Biochemist: How does a small protein cover a site where greasy helical side chains, including tryptophans, leucines and methionines, lie among charged residues and exposed loop backbone? The target is a YdcF-like superfamily protein from Marinomonas.

Its sequence: MADRLISTVEKDMYPFDIQQTVDIVIVLGSGHKDLNNTPAVMELGSSALFRLEEGLRILNANPNAKLFVSGYSGGMTESHADVMRKAAIELGTKPNRIKAFPLAKDTQEEAKSMAPYLKGKRVALVTEASHLKRATIFFKQAGIDTMPAPAMYLGSEKSDWQINANASYKSERAFYEWLGRAWQWMKG

The starting minibinder, 94 residues long: MEDRVRYIKLEAGNLTFLIITIFEPERKLYTPLAVLYVNDEKGRVEYGRGKGYSKEEMERIIEELIESFKKLAKEEGLTAEIVEEHELEPKESS

Folding the sequences together gives this model.
Amino acid sequence: MADRLISTVEKDMYPFDIQQTVDIVIVLGSGHKDLNNTPAVMELGSSALFRLEEGLRILNANPNAKLFVSGYSGGMTESHADVMRKAAIELGTKPNRIKAFPLAKDTQEEAKSMAPYLKGKRVALVTEASHLKRATIFFKQAGIDTMPAPAMYLGSEKSDWQINANASYKSERAFYEWLGRAWQWMKG
Amino acid sequence: MEDRVRYIKLEAGNLTFLIITIFEPERKLYTPLAVLYVNDEKGRVEYGRGKGYSKEEMERIIEELIESFKKLAKEEGLTAEIVEEHELEPKESS
């Protein structure tokens, strides 16, 4: 019985399809630490950074969407939400597309504080794959349906983002072609 | 807890290219994250994250990314410059 439950959860965790239209992308908080004279992206834990990256992937595909980030200070000098906001700006997001929710201490409080802004919206919910079902329930209890957006972690075999060492010889040309396509798209 | 061990920001015209490495102390491996964006107009493109790399492999990947950005900028009549750089030591396991 336990093995079937675990297998069912794993089968339901697919990358978010960016062809889906989204009005709001929510990135649930994780953790950070205070550092001196460093960019906010360097203060985020890896879980928080990869959640944010997935959120920004979805946000970039939806030019009119807004990014919601959340999390309290947890004993640090800034709220996690504010560090996430700063990190999103460092990663190229316009400040007016970001709303920070700095007071929520857990997922239930996140859902409650966000709910007034989410009614009638198409909402992508980004968090760790292992937390996603539980987080979805908290948002449903607050009256909000969400679209699941699991964050993929380092070492995932199913990540579209993997680069292997054998591609390094050919990756100079691959990197150049990738950048060239991105540059043409941005100019066009 | 993983640390960001390097942060390199390059600019050319209105383009920003950001290279971040993440060190995983338990695996003793580095993972790259590279982001290219136009500030506030066209959006962004990510060069993905992946499996872990040795320090030597990661240094080669960083060099390839920097040289590719410089070459592309030169072809567009722009000069690519490193405008910000940070490096933190990986966390000790003591």
């Amino acid at each position: 019985m336990a093995d079937r439950l675990i297998s069912t959860v794993e089968k339901d965790m697919y990358p978010f399809d960016i062809q889906q239209t989204v009005d709001i992308v929510i990135v649930l908080g994780s953790g950070h630490k205070d550092l001196n004279n460093t960019p906010a992206v360097m203060e985020l834990g890896s879980s928080a950074l990869f959640r944010l990256e997935e959120g920004l992937r979805i946000l970039n595909a939806n030019p009119n969407a807004k990014l919601f980030v959340s999390g309290y200070s947890g004993g640090m000098t800034e709220s996690h939400a504010d560090v996430m906001r700063k990190a999103a700006i460092e990663l190229g997001t316009k400040p007016n597309r970001i709303k920070a929710f700095p007071l929520a201490k857990d997922t239930q409080e996140e859902a409650k504080s966000m709910a007034p802004y989410l009614k009638g919206k198409r909402v992508a919910l980004v968090t760790e794959a292992s937390h996603l079902k539980r987080a979805t329930i908290f948002f449903k209890q607050a009256g909000i349906d969400t679209m699941p957006a699991p964050a993929m972690y380092l070492g995932s075999e199913k990540s579209d983002w993997q680069i292997n060492a054998n591609a390094s010889y050919k990756s100079e040309r691959a990197f150049y072609e990738w950048l060239g396509r991105a540059w043409q798209w941005m100019k066009g | 807890m993983e640390d960001r061990v390097r942060y390199i920001k390059l600019e050319a015209g209105n383009l920003t290219f950001l290279i971040i490495t993440i060190f995983e102390p338990e695996r003793k491996l580095y993972t790259p994250l590279a982001v290219l964006y136009v500030n506030d107009e066209k959006g962004r493109v990510e060069y993905g994250r992946g499996k872990g790399y040795s320090k030597e492999e990661m240094e080669r990947i960083i060099e390839e990314l920097i040289e590719s950005f410089k070459k592309l900028a030169k072809e567009e009549g722009l000069t690519a410059e490193i405008v910000e750089e940070h490096e933190l030591e990986p966390k000790e396991s003591s």

Structural biologist: We can compare variants, each against the baseline, meaning the best design so far. All structures and binding outcomes here are computer predictions, not measurements.

Biochemist: The first step is Leu36→Arg, in the binder's third strand. What happens?

Structural biologist: Predicted affinity decreases sharply. Leucine rests against target Ala182, whereas the arginine variant has no reliable placement. A charge is probably hard to accommodate on that nonpolar patch.

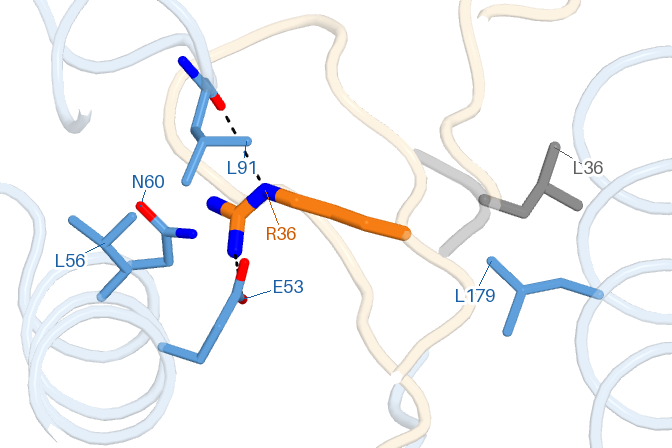
Leu36→Arg near target Glu53, Leu56 and Leu91, with the old binder overlaid on the new pose, the old side chain gray, the new orange and target residues blue. Only one of the repeated predictions is pictured each time, with dashes for its possible hydrogen bonds; only those that persist from model to model count as bonds in the text.

Biochemist: What about Leu36→Tyr + Glu76→Ile?

Structural biologist: That is expected to be a weaker binder. Tyr36 finds no stable partner, and helix position 76 trades target Trp183 and a salt bridge to Lys187 for contact with Ser171. The binder shifts, and either change could be responsible.

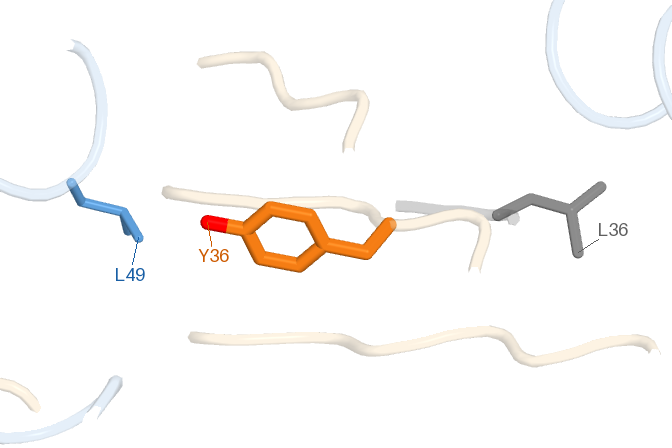
Leu36→Tyr with target Leu49, the old binder overlaid on the new pose.

Biochemist: And next door, Tyr37→Gln?

Structural biologist: Predicted affinity is about the same, so the baseline stays. Tyrosine hydrogen-bonds to the backbone of target Glu90 and lies against Leu91 and Gly92. Glutamine only grazes them and the binder shifts, with no evident cost.

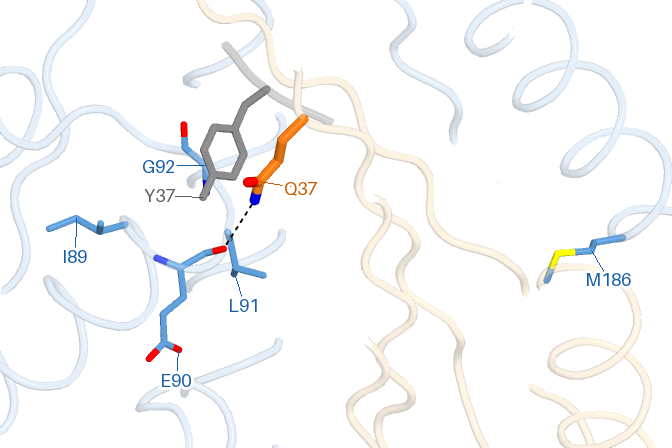
Tyr37→Gln with target Glu90, Leu91 and Gly92.

Biochemist: What does Glu2→Asp do in the N-terminal loop?

Structural biologist: It gives a predicted gain and joins the baseline. Neither acid holds on to the target, so local contacts don't explain it. Elsewhere, binder Ala34 meets target Trp178 and binder Arg44 reaches target Met186, while binder Val45 loses contacts.

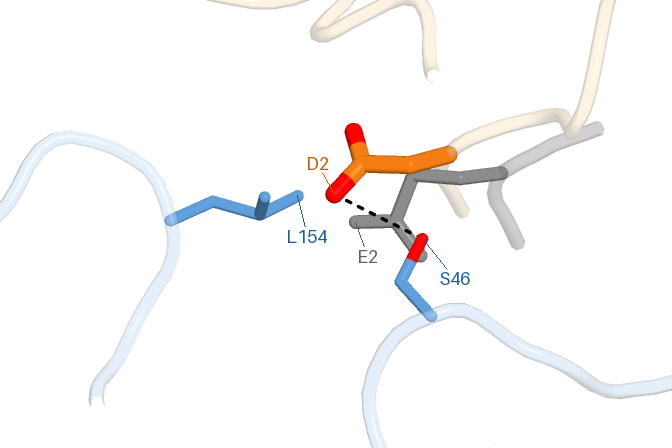
Glu2→Asp with target Ser46 and Leu154.

Biochemist: How about Leu88→Val, in the fifth strand?

Structural biologist: The modelled interface holds level, and leucine stays. The shorter valine gives up target Leu35 but keeps Met42, suggesting that the extra reach matters little.

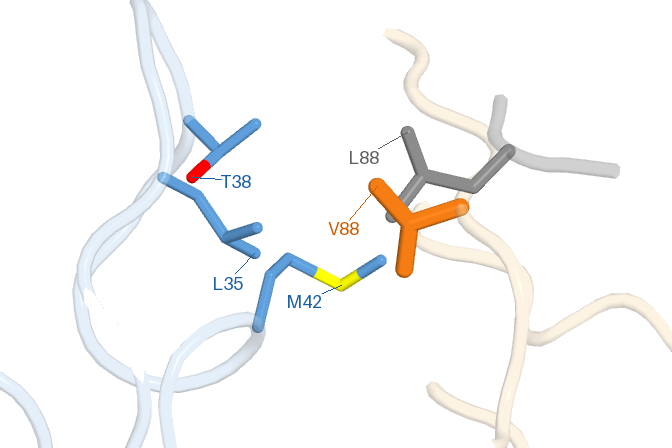
Leu88→Val with target Leu35, Thr38 and Met42.

Biochemist: And Ala34→Leu + Ser68→Arg?

Structural biologist: The modelled interface improves, and both are carried forward. On the third strand, alanine touches target Trp161 and Trp178, while leucine lies against Phe175 and Trp178. On the helix, serine simply touches target Tyr176, while arginine also hydrogen-bonds to its side chain and backbone and reaches Leu179. Longer side chains plausibly cover this aromatic helix better, though the credit can't be divided.

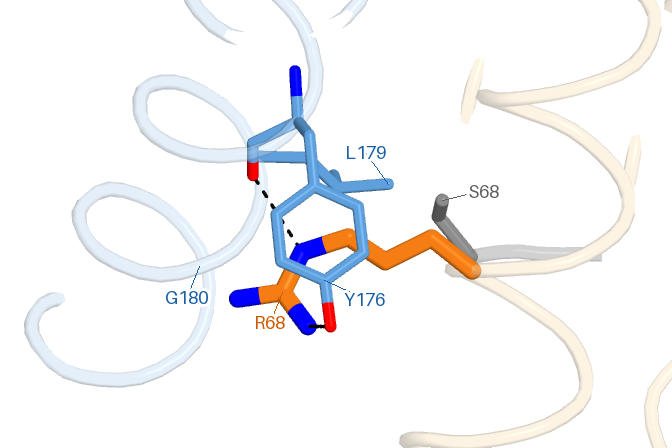
Ser68→Arg with target Tyr176, Leu179 and Gly180.

Biochemist: What comes of Phe69→Leu + His86→Tyr?

Structural biologist: A predicted loss. Helix position 69 still touches target Trp183, and position 86, on the fifth strand, adds target Thr38 to Pro39 and Met42. However, binder Arg44 and Arg49 lose hydrogen bonds to the target's backbone. This step alone can't assign blame.

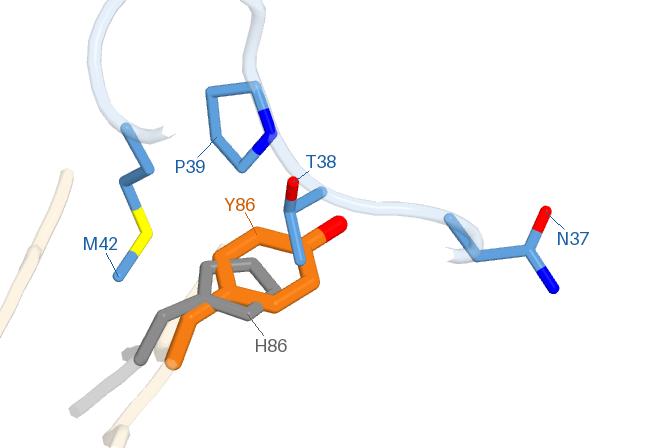
His86→Tyr with target Thr38, Pro39 and Met42.

Biochemist: Back in the N-terminal loop, what about Arg4→Val?

Structural biologist: Predicted affinity increases, and valine enters the baseline. Arg4 touches the target in the starting design but has no lasting contact by this stage. Valine settles against target Met42, where a compact nonpolar group probably suits better than a flexible charge. Binder Asp3 also gains a salt bridge to target Lys33.

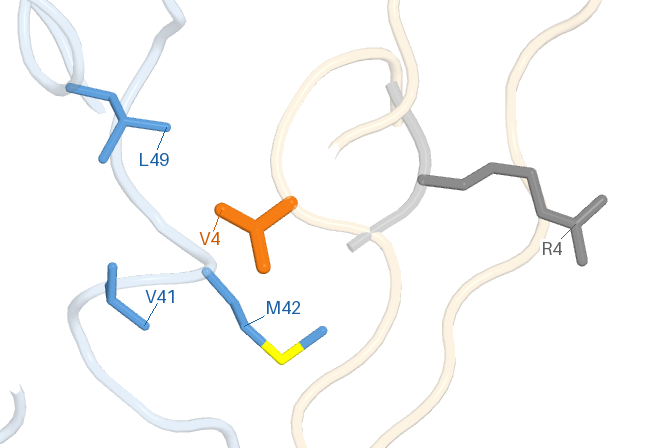
Arg4→Val with target Val41, Met42 and Leu49, the old binder overlaid on the new pose.

Biochemist: And Gly43→Ile + Leu88→Tyr?

Structural biologist: That is expected to be a much weaker binder, and it docks differently. Loop position 43 moves from the edge of target Lys94 to Tyr176, while position 88 leaves target Met42 for Lys33 and Leu35. Added bulk at either position may be incompatible with the previous arrangement.

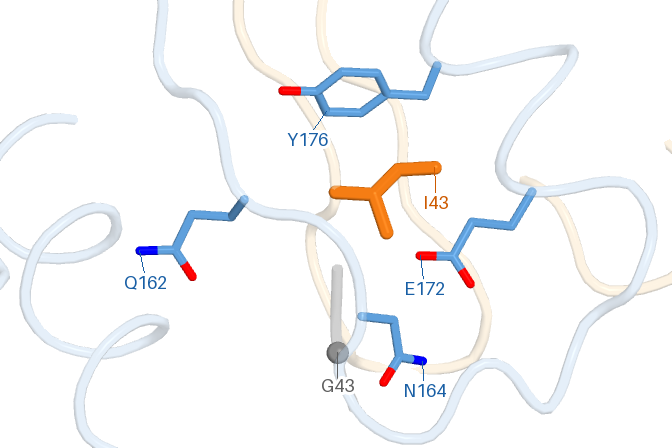
Gly43→Ile with target Glu172 and Tyr176, the old binder overlaid on the new pose.

Biochemist: What about reversing loop charges with Glu26→Arg + Arg44→Glu?

Structural biologist: The modelled interface deteriorates. Position 26 has no regular partner either way. Glu44 keeps target Trp185 but loses arginine's packing and backbone hydrogen bond with Met186. That makes position 44 the likelier cause, though it isn't isolated.

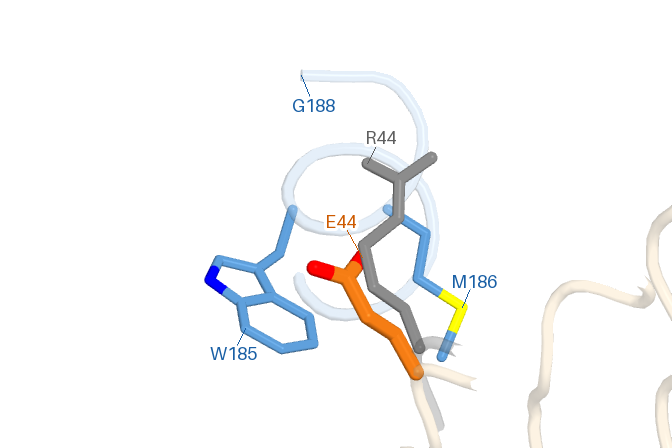
Arg44→Glu with target Trp185, Met186 and Gly188.

Biochemist: And Lys42→Phe, in the loop after the third strand?

Structural biologist: Predicted affinity decreases. Neither side chain engages the target consistently, so the effect looks indirect: the binder shifts, its Leu15 leaving target Met186 and its Pro32 leaving target Phe175.

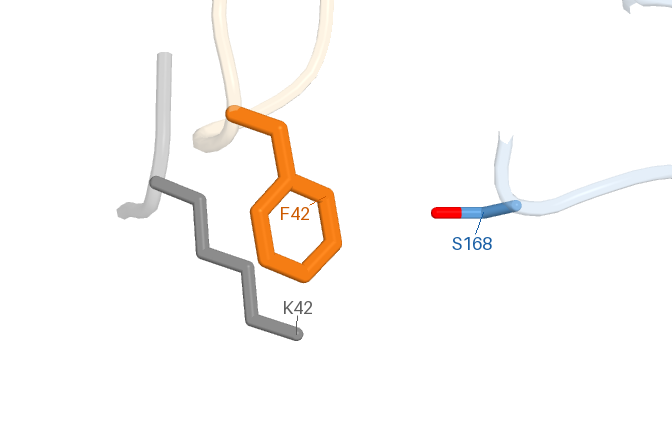
Lys42→Phe with target Ser168.

Biochemist: How does Tyr47→His fare, on the fourth strand?

Structural biologist: Predicted affinity is essentially unchanged, so tyrosine stays. It touches target Asn60, Leu91 and Trp161 and hydrogen-bonds to the Leu91 backbone. Histidine instead hydrogen-bonds to target Glu53 and touches Leu56, apparently an even trade.

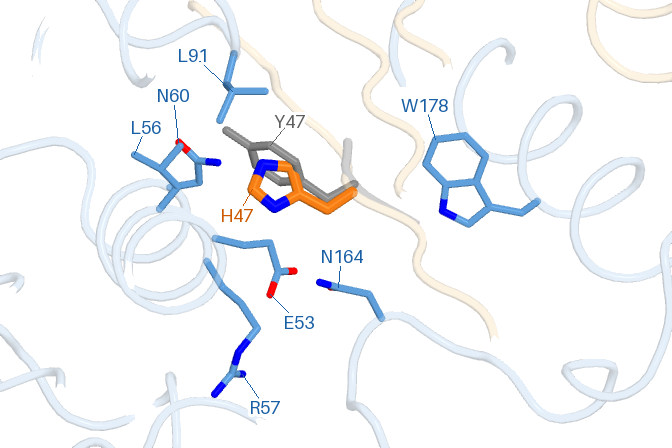
Tyr47→His with target Glu53, Leu56, Asn60 and Leu91.

Biochemist: What about Leu18→Arg + Glu76→Asp?

Structural biologist: A large predicted loss. On the second strand, arginine keeps leucine's contact with target Leu91 and adds a hydrogen bond to the Glu90 backbone. Asp76 keeps the salt bridge to target Lys187 and the hydrogen bond to Trp183, but no longer lies against that ring. The cost could come from a charge beside a leucine, the shorter acid, or both.

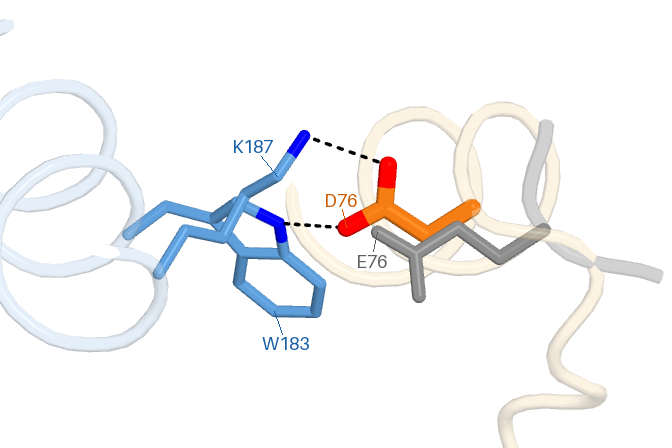
Glu76→Asp with target Trp183 and Lys187.

Biochemist: And removing a hydroxyl with Tyr47→Phe?

Structural biologist: The modelled interface is about as good, and the baseline stands. Phenylalanine loses the hydrogen bond to target Leu91 but rests against Glu53 and Leu56, and its backbone bonds to target Trp178. As with histidine, another ring seems to serve.

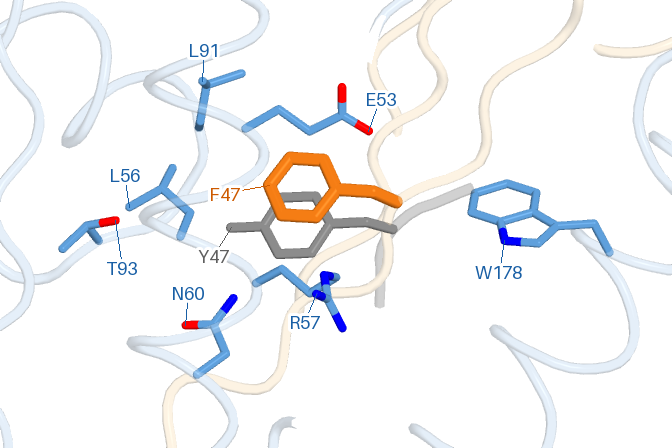
Tyr47→Phe with target Glu53, Leu56, Leu91 and Trp178.

Biochemist: What does Phe69→Leu do by itself?

Structural biologist: Predicted affinity decreases. Leucine keeps target Trp183 and even adds Leu179, but binder Tyr47 and Arg49 lose target Trp161. Both variants carrying Leu69 fall behind, suggesting that an aromatic ring fits better against target Trp183.

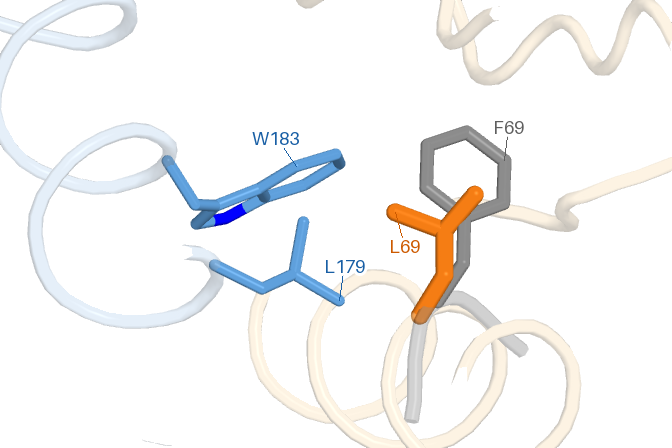
Phe69→Leu with target Leu179 and Trp183.

Biochemist: How about Gly43→Glu?

Structural biologist: The modelled interface deteriorates. Glycine only brushes target Lys94, whereas glutamate lies against it and forms a salt bridge with Arg97. Perhaps this loop needs glycine's backbone freedom more than new contacts, which would also fit the isoleucine variant.

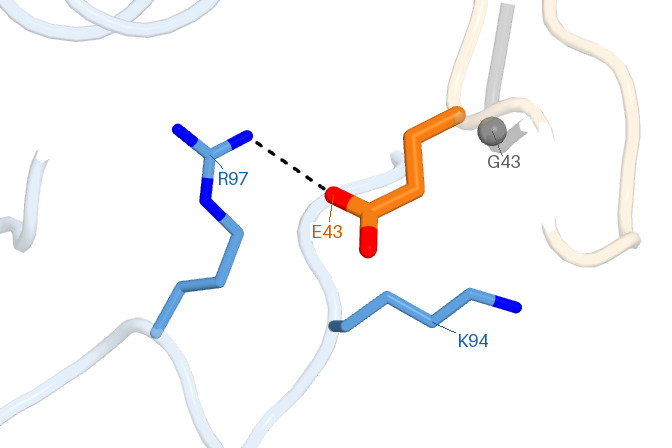
Gly43→Glu with target Lys94 and Arg97.

Biochemist: And Tyr37→Leu?

Structural biologist: It is expected to be a weaker binder. Tyrosine covers target Leu91 and Gly92, which leucine merely skims, and binder Leu18 loses target Leu91 too. Glutamine loosens this patch without penalty on an earlier baseline, so lost packing alone doesn't explain it. Polarity or context may matter.

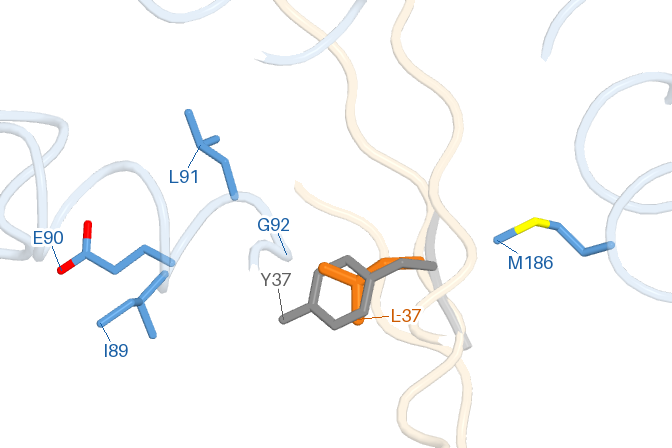
Tyr37→Leu with target Glu90, Leu91, Gly92 and Met186.

Biochemist: Which design ranks highest overall?

Structural biologist: The one carrying Glu2→Asp + Arg4→Val + Ala34→Leu + Ser68→Arg. Its interface is confidently modelled, and it is expected to be a much stronger binder than the start.

Its sequence: MDDVVRYIKLEAGNLTFLIITIFEPERKLYTPLLVLYVNDEKGRVEYGRGKGYSKEEMERIIEELIERFKKLAKEEGLTAEIVEEHELEPKESS

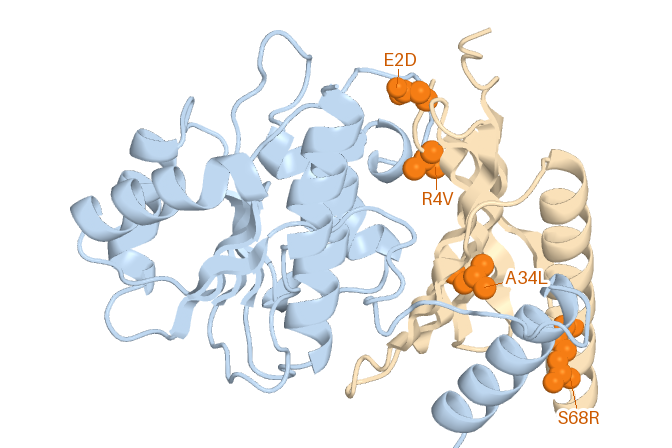
The whole final complex, with the target pale blue, the binder pale orange and side chains that differ from the start as orange spheres.

Biochemist: So what does this target want from a binder?

Structural biologist: The predictions favor nonpolar cover along the target helix from Phe175 to Met186, supplied by binder Leu34, Leu36, Leu65, Leu72 and an aromatic Phe69. Binder Leu18 and Tyr37 cover target Leu91, while a small hydrophobic residue at binder position 4 joins Tyr7 against target Met42.

Around those patches they favor long polar side chains: binder Arg68 at target Tyr176, Glu76 at target Lys187, Arg44 at the target's Met186 backbone and Arg49 at target Glu53. Binder position 47 accepts other rings, and 88 accepts valine.

They disfavor arginine at binder position 36, leucine at 37 or 69, phenylalanine at 42 and replacing Gly43. Arginine at 18 and a shorter acid at 76 are suspect, though seen only together. An added salt bridge or hydrogen bond does not by itself bring a predicted gain.